# Fitting an antibody Fv to ribosomal silencing factor RsfS

This site on RsfS mixes greasy side chains with charged ones, spread across strands, helices and loops. An antibody must cover the nonpolar surface without stranding polar groups away from water.

Target sequence: MDYLKKESERRQEEKAQINQIVKRIYAVLDDKQAEDIKVIDISEISVLADYFVIAHGRNVSHIDALVDHVEQKLAEDGVFAKHIEKSTDRGWVLMDYSSVIVHIFSEQDRKFYELERIWADGKRIEDVSAL

Starting Fv: VH: DVQLQESGPSLVKPSQTLSLTCSVTGDTYKIAGLSWIRKFPGNRLEYMGFVIKWGGANYNPSLKSRISITRDTSKNQYYLDLNSVTTEDTATYYCANVDLTYWGQGTLVTVSA VL: DIVLTQSPATLSVTPGNSVSLSCRASQSIDNRLHWYQQKSHESPRLLIKYASKLESGIPSRFSGSGSGTDFTLSINSVETEDFGMYFCQQSWEAPATFGGGTKLEIK

Modelled complex:
């Protein structure tokens, strides 16, 4: 009983930390004028991550700036990406924060891959501040 | 760097399900998802669909009712299931990463009675 | 679906000469056109991304040009290892599609 209670408290603390990471990412993207920011709870359909955060930038320079600011702000909290993958033209950047996966697209690549559409089984988070 | 390898039966009977595995080895962190592509006799290539590592798939509408692409992340394996095959599904099947940069060697699947 | 039409279907060339392969899209695809080489019993090999960007490790005798609907792969001074199939592929609109291919063969 004590072990199960301690494990439940540990999982709740981890969820709270994950939610704070999502809130921080959203705030940075919004502050830097990322377009059409969507947050999708994928925890019921993926065992590897809890959230997708999806947005697009206006051009390559804007996408690069979005990536740099997210990385910088999370680093101030001691949070580091496990991996950042960029396509050749940098029209799709994937930032792997383990439980939170950030996808920053060009508008055209966002339309081509349609990740938020194929995740219809996920729960879209309409109000990130309520997390 | 990263290696992709298809495996599965080389012969499938009509009306059965074609099931293939793509095993990913080496720098597996470079694979955010996996695509399946097939090459028909006569050199026509068809993009079949993809799945990303965290789940979620997108399929070519021409295959939508017959195709399933899944993964087992603990094994670094990705799977293709194509239901109700006919002789028209005879092709060499390739797996590749999502942006089609890294390709497996391909495996020929013949659909014949 | 976006149709990619490659021409010619077969191109015979003596090593040392230069060639151009054409890919035409059924609608404008901006620069979202990629070129692959496939030799017998091998998987496709990416040569050119986004119409003109040479992939790392590909010889500089390969180059690409075009935008919109008309695209060209050029091979300056063809070498014997260049013979095989060449495919174009678009990433403008899902699903991704490929051209019918051009076979480059020795004259």
């Amino acid at each position: 009983m004590d072990y199960l209670k301690k494990e439940s408290e540990r999982r709740q603390e981890e969820k709270a930390q994950i939610n704070q990471i999502v809130k921080r990412i959203y705030a940075v993207l919004d502050d830097k004028q990322a377009e059409d920011i969507k947050v999708i709870d994928i925890s019921e359909i993926s065992v590897l991550a809890d959230y997708f955060v999806i947005a697009h930038g206006r051009n390559v320079s804007h996408i690069d700036a979005l990536v740099d600011h997210v990385e910088q702000k999370l680093a101030e909290d001691g949070v580091f990406a496990k991996h950042i993958e960029k396509s050749t033209d940098r029209g799709w950047v994937l930032m792997d924060y383990s439980s939170v996966i950030v996808h920053i697209f060009s508008e055209q690549d966002r339309k081509f891959y349609e990740l938020e559409r194929i995740w219809a089984d996920g729960k879209r988070i309409e109000d990130v501040s309520a997390l | 760097d990263v290696q992709l390898q298809e495996s599965g039966p080389s012969l499938v009977k009509p009306s059965q399900t074609l099931s293939l595995t793509c095993s990913v080895t080496g720098d597996t962190y470079k694979i955010a998802g996996l695509s399946w592509i097939r090459k028909f006799p006569g050199n026509r290539l068809e993009y079949m669909g993809f799945v990303i590592k965290w789940g979620g798939a997108n399929y070519n509408p021409s295959l939508k009712s017959r195709i399933s692409i899944t993964r087992d992340t603990s094994k670094n394996q990705y799977y293709l299931d194509l239901n109700s095959v006919t002789t028209e599904d005879t092709a060499t099947y390739y797996c590749a990463n999502v942006d089609l940069t890294y390709w497996g060697q391909g495996t020929l699947v013949t659909v014949s009675a | 679906d976006i149709v990619l039409t490659q021409s010619p279907a077969t191109l015979s060339v003596t090593p040392g000469n230069s060639v151009s392969l054409s890919c035409r899209a059924s609608q404008s695809i901006d620069n979202r056109l990629h070129w692959y080489q496939q030799k017998s019993h091998e998987s496709p090999r990416l040569l050119i991304k986004y119409a003109s960007k040479l992939e790392s490790g590909i010889p500089s005798r390969f180059s690409g040009s075009g935008s919109g609907t008309d695209f060209t792969l050029s091979i300056n001074s063809v070498e014997t290892e260049d013979f095989g199939m060449y495919f174009c592929q678009q990433s403008w609109e899902a699903p991704a599609t490929f051209g019918g291919g051009t076979k480059l063969e020795i004259k």

Numbering is sequential along each chain, and antibody residues are marked heavy or light. All structures and binding outcomes come from computation, not measurement.

At the start, heavy F50, I52 and W54 lie against a hydrophobic stretch of the target that includes L48, F52, L94, Y113, L115 and I118. The light chain meets target Q108, D109 and F112 on a helix, and T88 and D89 on a loop. This Fv serves as the current lead until a mutant beats it.

## 1. Heavy F50Y

For heavy F50Y, predicted affinity falls sharply. The original phenylalanine, in CDR-H2, rests against target Y113, L115 and I118. The mutant yields no reliable pose, so its contacts are unknown, but the added hydroxyl may be crowded or lack a partner in this greasy spot.

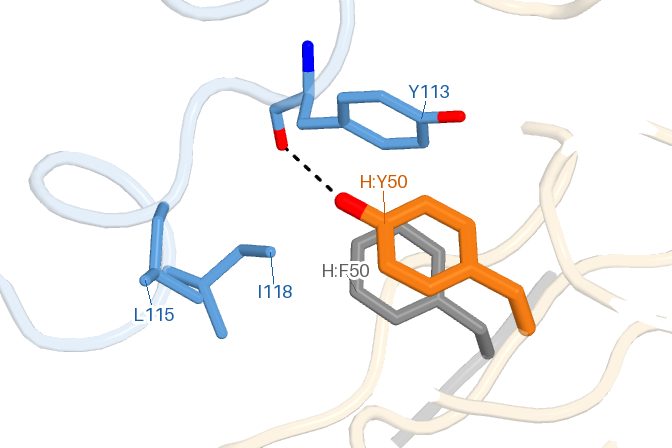
Heavy F50Y beside target Y113, L115 and I118, with the old side chain gray, the new one orange and target residues blue. Here and below, any dashes link polar atoms that lie close in one sampled model; the text goes by what most predictions agree on, which may be fewer bonds.

## 2. Heavy Y29N and A57V

Heavy Y29N with A57V is expected to leave affinity about the same. In CDR-H1, asparagine keeps the tyrosine's contact with target H83 and adds a backbone hydrogen bond. Heavy V57 only grazes target I118, as alanine did. Both positions seem to have some latitude, but neither mutation is kept.

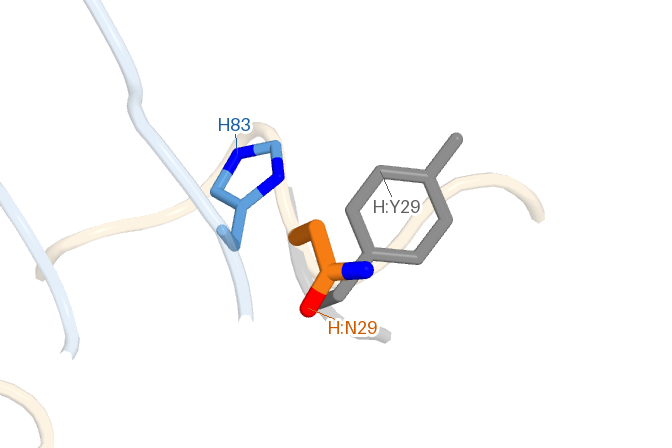
Heavy Y29N beside target H83.

## 3. Heavy F50E and G55P

What heavy F50E and G55P do in the model, basically, is greatly reduce binding. No dependable pose emerges. Glutamate puts a charge where the ring met nonpolar side chains, while proline restricts the CDR-H2 backbone near target W119. Either could be responsible.

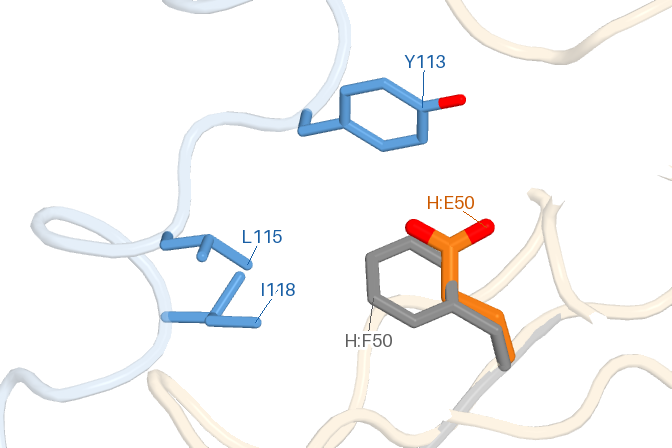
Heavy F50E, laid onto the earlier pose, beside target Y113, L115 and I118.

## 4. Heavy G55T and light Y50D

Set against the current lead, the mutant with heavy G55T and light Y50D is predicted to bind far more weakly. Its placement is uncertain. Light Y50, in CDR-L2, hydrogen-bonds to target D89, which an aspartate might repel. Threonine may also crowd the space where heavy G55 skims target W119.

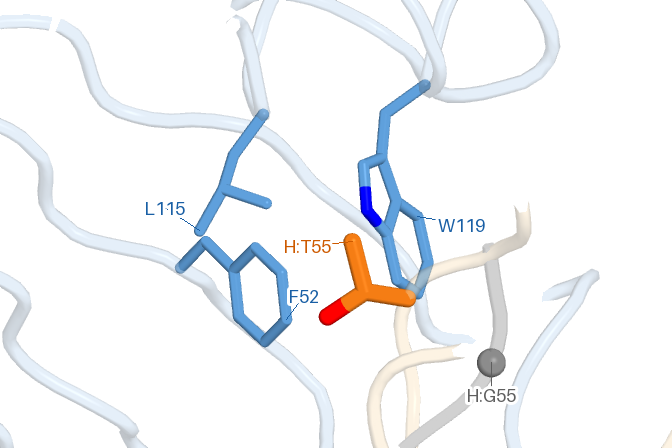
Heavy G55T, laid onto the earlier pose, beside target F52, L115 and W119.

## 5. Heavy G55Y and D99E

The computed effect of heavy G55Y with D99E is to weaken binding greatly, again without a trustworthy pose. The original residues only brush target W119 and Y113, respectively. All three replacements of heavy G55 accompany large losses, suggesting a need for glycine's small size or flexibility, though none is tested alone.

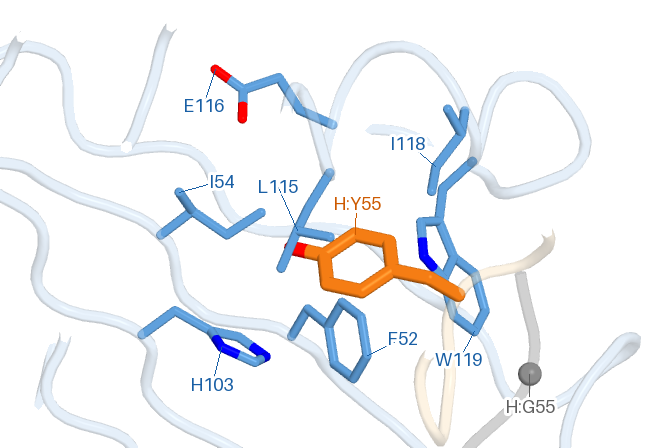
Heavy G55Y, laid onto the earlier pose, near target F52, L115, I118 and W119.

## 6. Light S91D

The light S91D mutant is predicted to be a better binder than the current lead. Aspartate keeps serine's contact with target F112, which light A96, also in CDR-L3, now joins. Yet the new charge sits near the like charge of target D109, and light Y50 loses its hydrogen bond to target D89. The contacts do not clearly explain the gain. This mutant becomes the current lead.

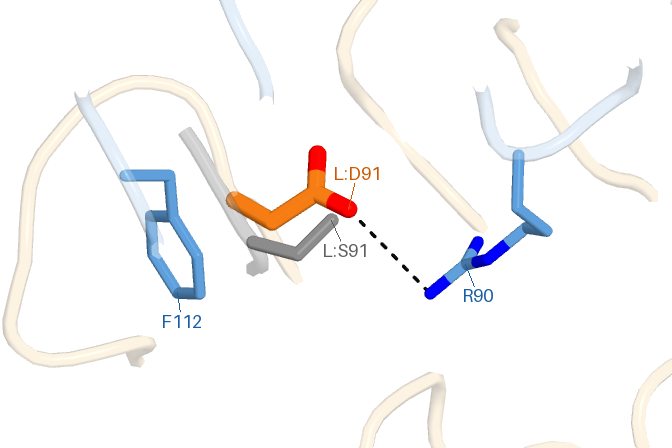
Light S91D beside target R90 and F112.

## 7. Heavy W54Y and light D91S

With heavy W54Y and light D91S, modelled affinity falls. Tyrosine preserves the tryptophan's contacts with target L48, F52, L94 and I101 and adds a hydrogen bond to target D96. Light Y50 regains its hydrogen bond to target D89, while light K49 loses a salt bridge there. Undoing the previous gain could account for the drop, so tyrosine cannot be judged separately.

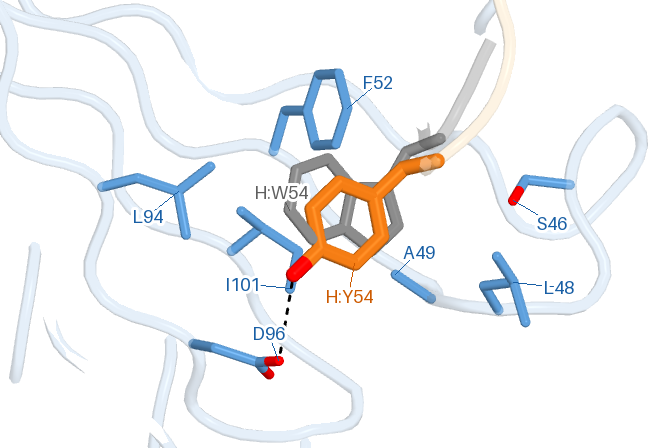
Heavy W54Y among target L48, F52, L94, D96 and I101.

## 8. Heavy F50S

Heavy F50S is expected to lower affinity steeply. In the current lead the phenylalanine leans on target Y113, and the mutant has no credible pose. Small, polar serine probably leaves that aromatic surface uncovered.

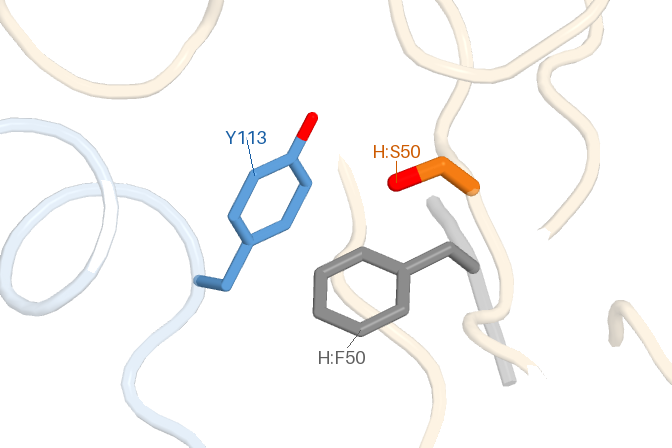
Heavy F50S beside target Y113.

## 9. Heavy F50D

Heavy F50D, in essence, cuts predicted binding severely. Again no pose can be trusted. Aspartate removes the ring facing target Y113 and brings a charge that is likely costly to bury.

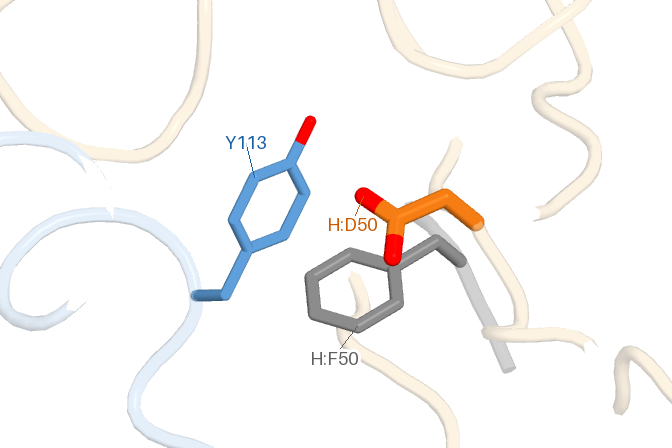
Heavy F50D beside target Y113.

## 10. Heavy A57P

Next to the current lead, the heavy A57P mutant is computed to bind more weakly. Alanine has no consistent target contact, and proline just reaches target I118. Heavy A32 and I52 gain contact with target W92, but heavy W54 loses its backbone hydrogen bond to target S46. Since valine seemed tolerated in mutant 2, proline's backbone constraint may be distorting CDR-H2.

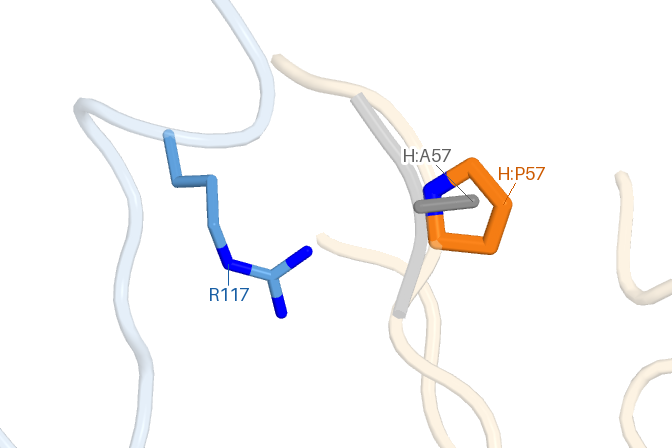
Heavy A57P near target R117.

## 11. Heavy Y29T and W54M

What heavy Y29T and W54M do to predicted binding is weaken it. Threonine gives up target H83. Methionine touches target D96 and I101 but loses L48, F52, L94 and the backbone hydrogen bond to S46. A new salt bridge from heavy K53 to target E85 apparently cannot compensate. Losing the broad indole is a plausible cause, though the mutations are not separated.

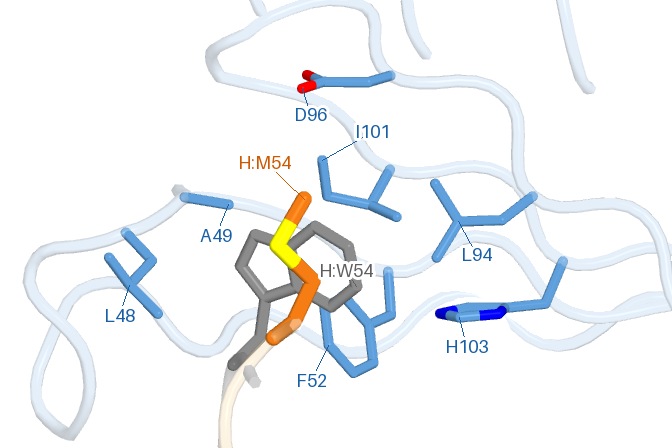
Heavy W54M near target L48, F52, L94, D96 and I101.

## 12. Heavy I52D

Toward RsfS, heavy I52D is modelled as a better binder than the current lead. Isoleucine's contacts with target F52 and L115 give way to a hydrogen bond and packing with target W119, whose indole NH is a natural donor for a carboxylate. Heavy W54 loses its bond to target S46 but spreads onto H103 and W119, and heavy A32 reaches target W92. A charge may suit this greasy area because it has a specific partner. The mutation is carried forward.

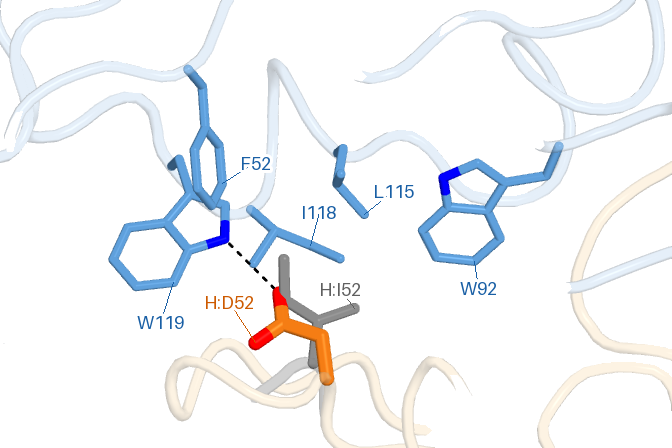
Heavy I52D among target F52, W92, L115, I118 and W119.

## 13. Heavy F50I and D99S

For the mutant with heavy F50I and D99S, predicted affinity drops. Isoleucine fails to hold the ring's contacts with target Y113 and I118, hinting that greasiness without reach is insufficient. In CDR-H3, serine gives up aspartate's contact with target T88 and only brushes S87 and Y113. Both losses may contribute.

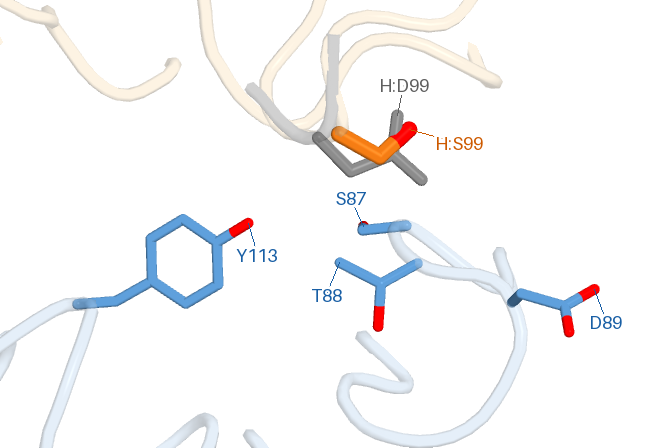
Heavy D99S near target S87, T88, D89 and Y113.

## 14. Heavy A32F and D99E

Heavy A32F with D99E is expected to raise affinity. Where alanine touched only target W92, phenylalanine also covers E85, K86, S87 and L94, probably filling spare room over the strands. The longer glutamate lies against target S87 and hydrogen-bonds to the T88 backbone. Light Y50 recovers its bond to target D89. The credit cannot be divided, and both mutations enter the current lead. Glutamate's fit here further implicates heavy G55Y in mutant 5.

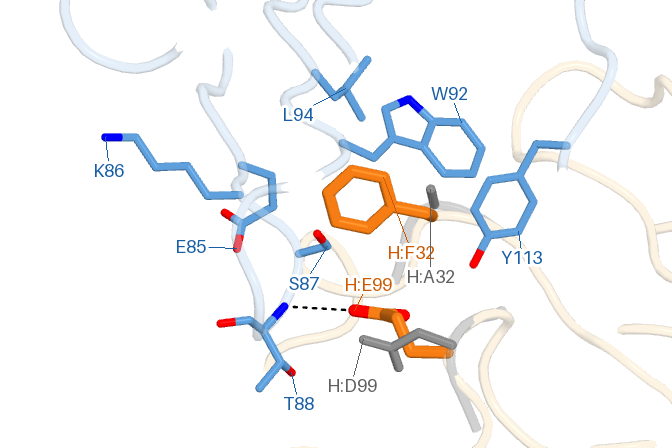
Heavy A32F and D99E beside target E85, K86, S87, T88, W92 and L94.

## 15. Heavy Y29L and F50W

What heavy Y29L and F50W do, basically, is boost predicted binding. Leucine retains target H83 but lets go of E85. Tryptophan keeps target Y113 and I118 and extends to W92, plausibly adding aromatic surface without tyrosine's protruding hydroxyl. Neither mutation is isolated, and both are kept.

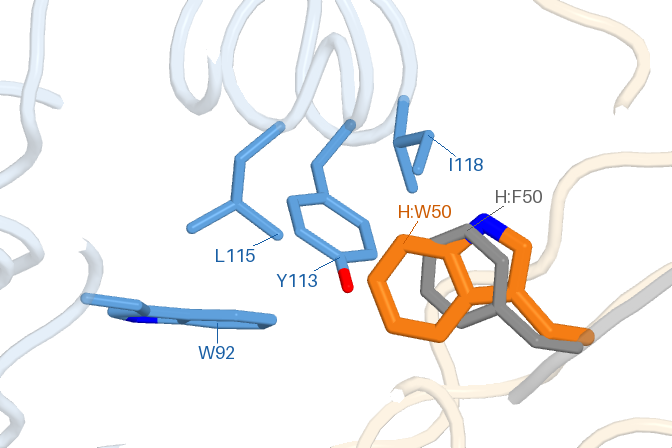
Heavy F50W among target W92, Y113, L115 and I118.

## The final design

Mutant 15 is the best overall, carrying heavy Y29L, A32F, F50W, I52D and D99E plus light S91D. It is predicted to bind far better than the starting Fv, with a confidently modelled interface.

Final Fv: VH: DVQLQESGPSLVKPSQTLSLTCSVTGDTLKIFGLSWIRKFPGNRLEYMGWVDKWGGANYNPSLKSRISITRDTSKNQYYLDLNSVTTEDTATYYCANVELTYWGQGTLVTVSA VL: DIVLTQSPATLSVTPGNSVSLSCRASQSIDNRLHWYQQKSHESPRLLIKYASKLESGIPSRFSGSGSGTDFTLSINSVETEDFGMYFCQQDWEAPATFGGGTKLEIK

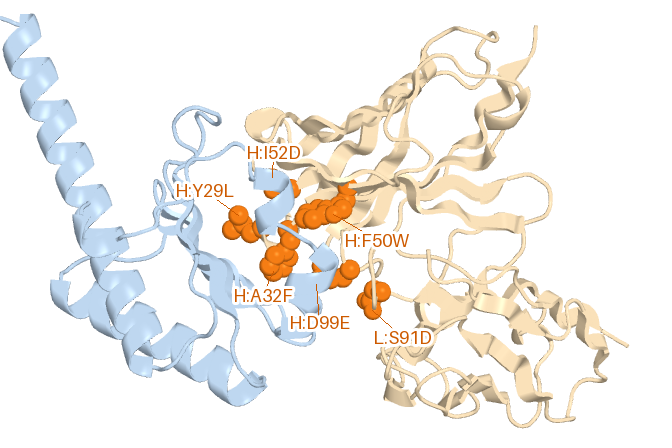
The final complex, with the target pale blue, the Fv pale orange and side chains that differ from the start as orange spheres.

## What RsfS wants from a binder

The predictions favor an aromatic core: heavy W50 against target W92, Y113 and I118, heavy W54 across target L48, F52, L94, I101, H103 and W119, and heavy F32 over target E85 to S87, W92 and L94. The evidence for heavy F32 and W50 comes from paired mutations.

Around that core, they favor polar groups with partners: heavy D52 at target W119, light Y50 at target D89 and light R32 at target D109. Heavy E99 fits beside target S87, and light D91, A94 and A96 surround target F112, although the aspartate's advantage remains unexplained. Heavy position 29 appears flexible in its choice of side chain.

The predictions argue against small, acidic or hydroxyl-bearing residues at heavy 50 and proline at heavy 57. More tentatively, they discourage replacing heavy G55, shrinking heavy W54 or placing an acid at light 50.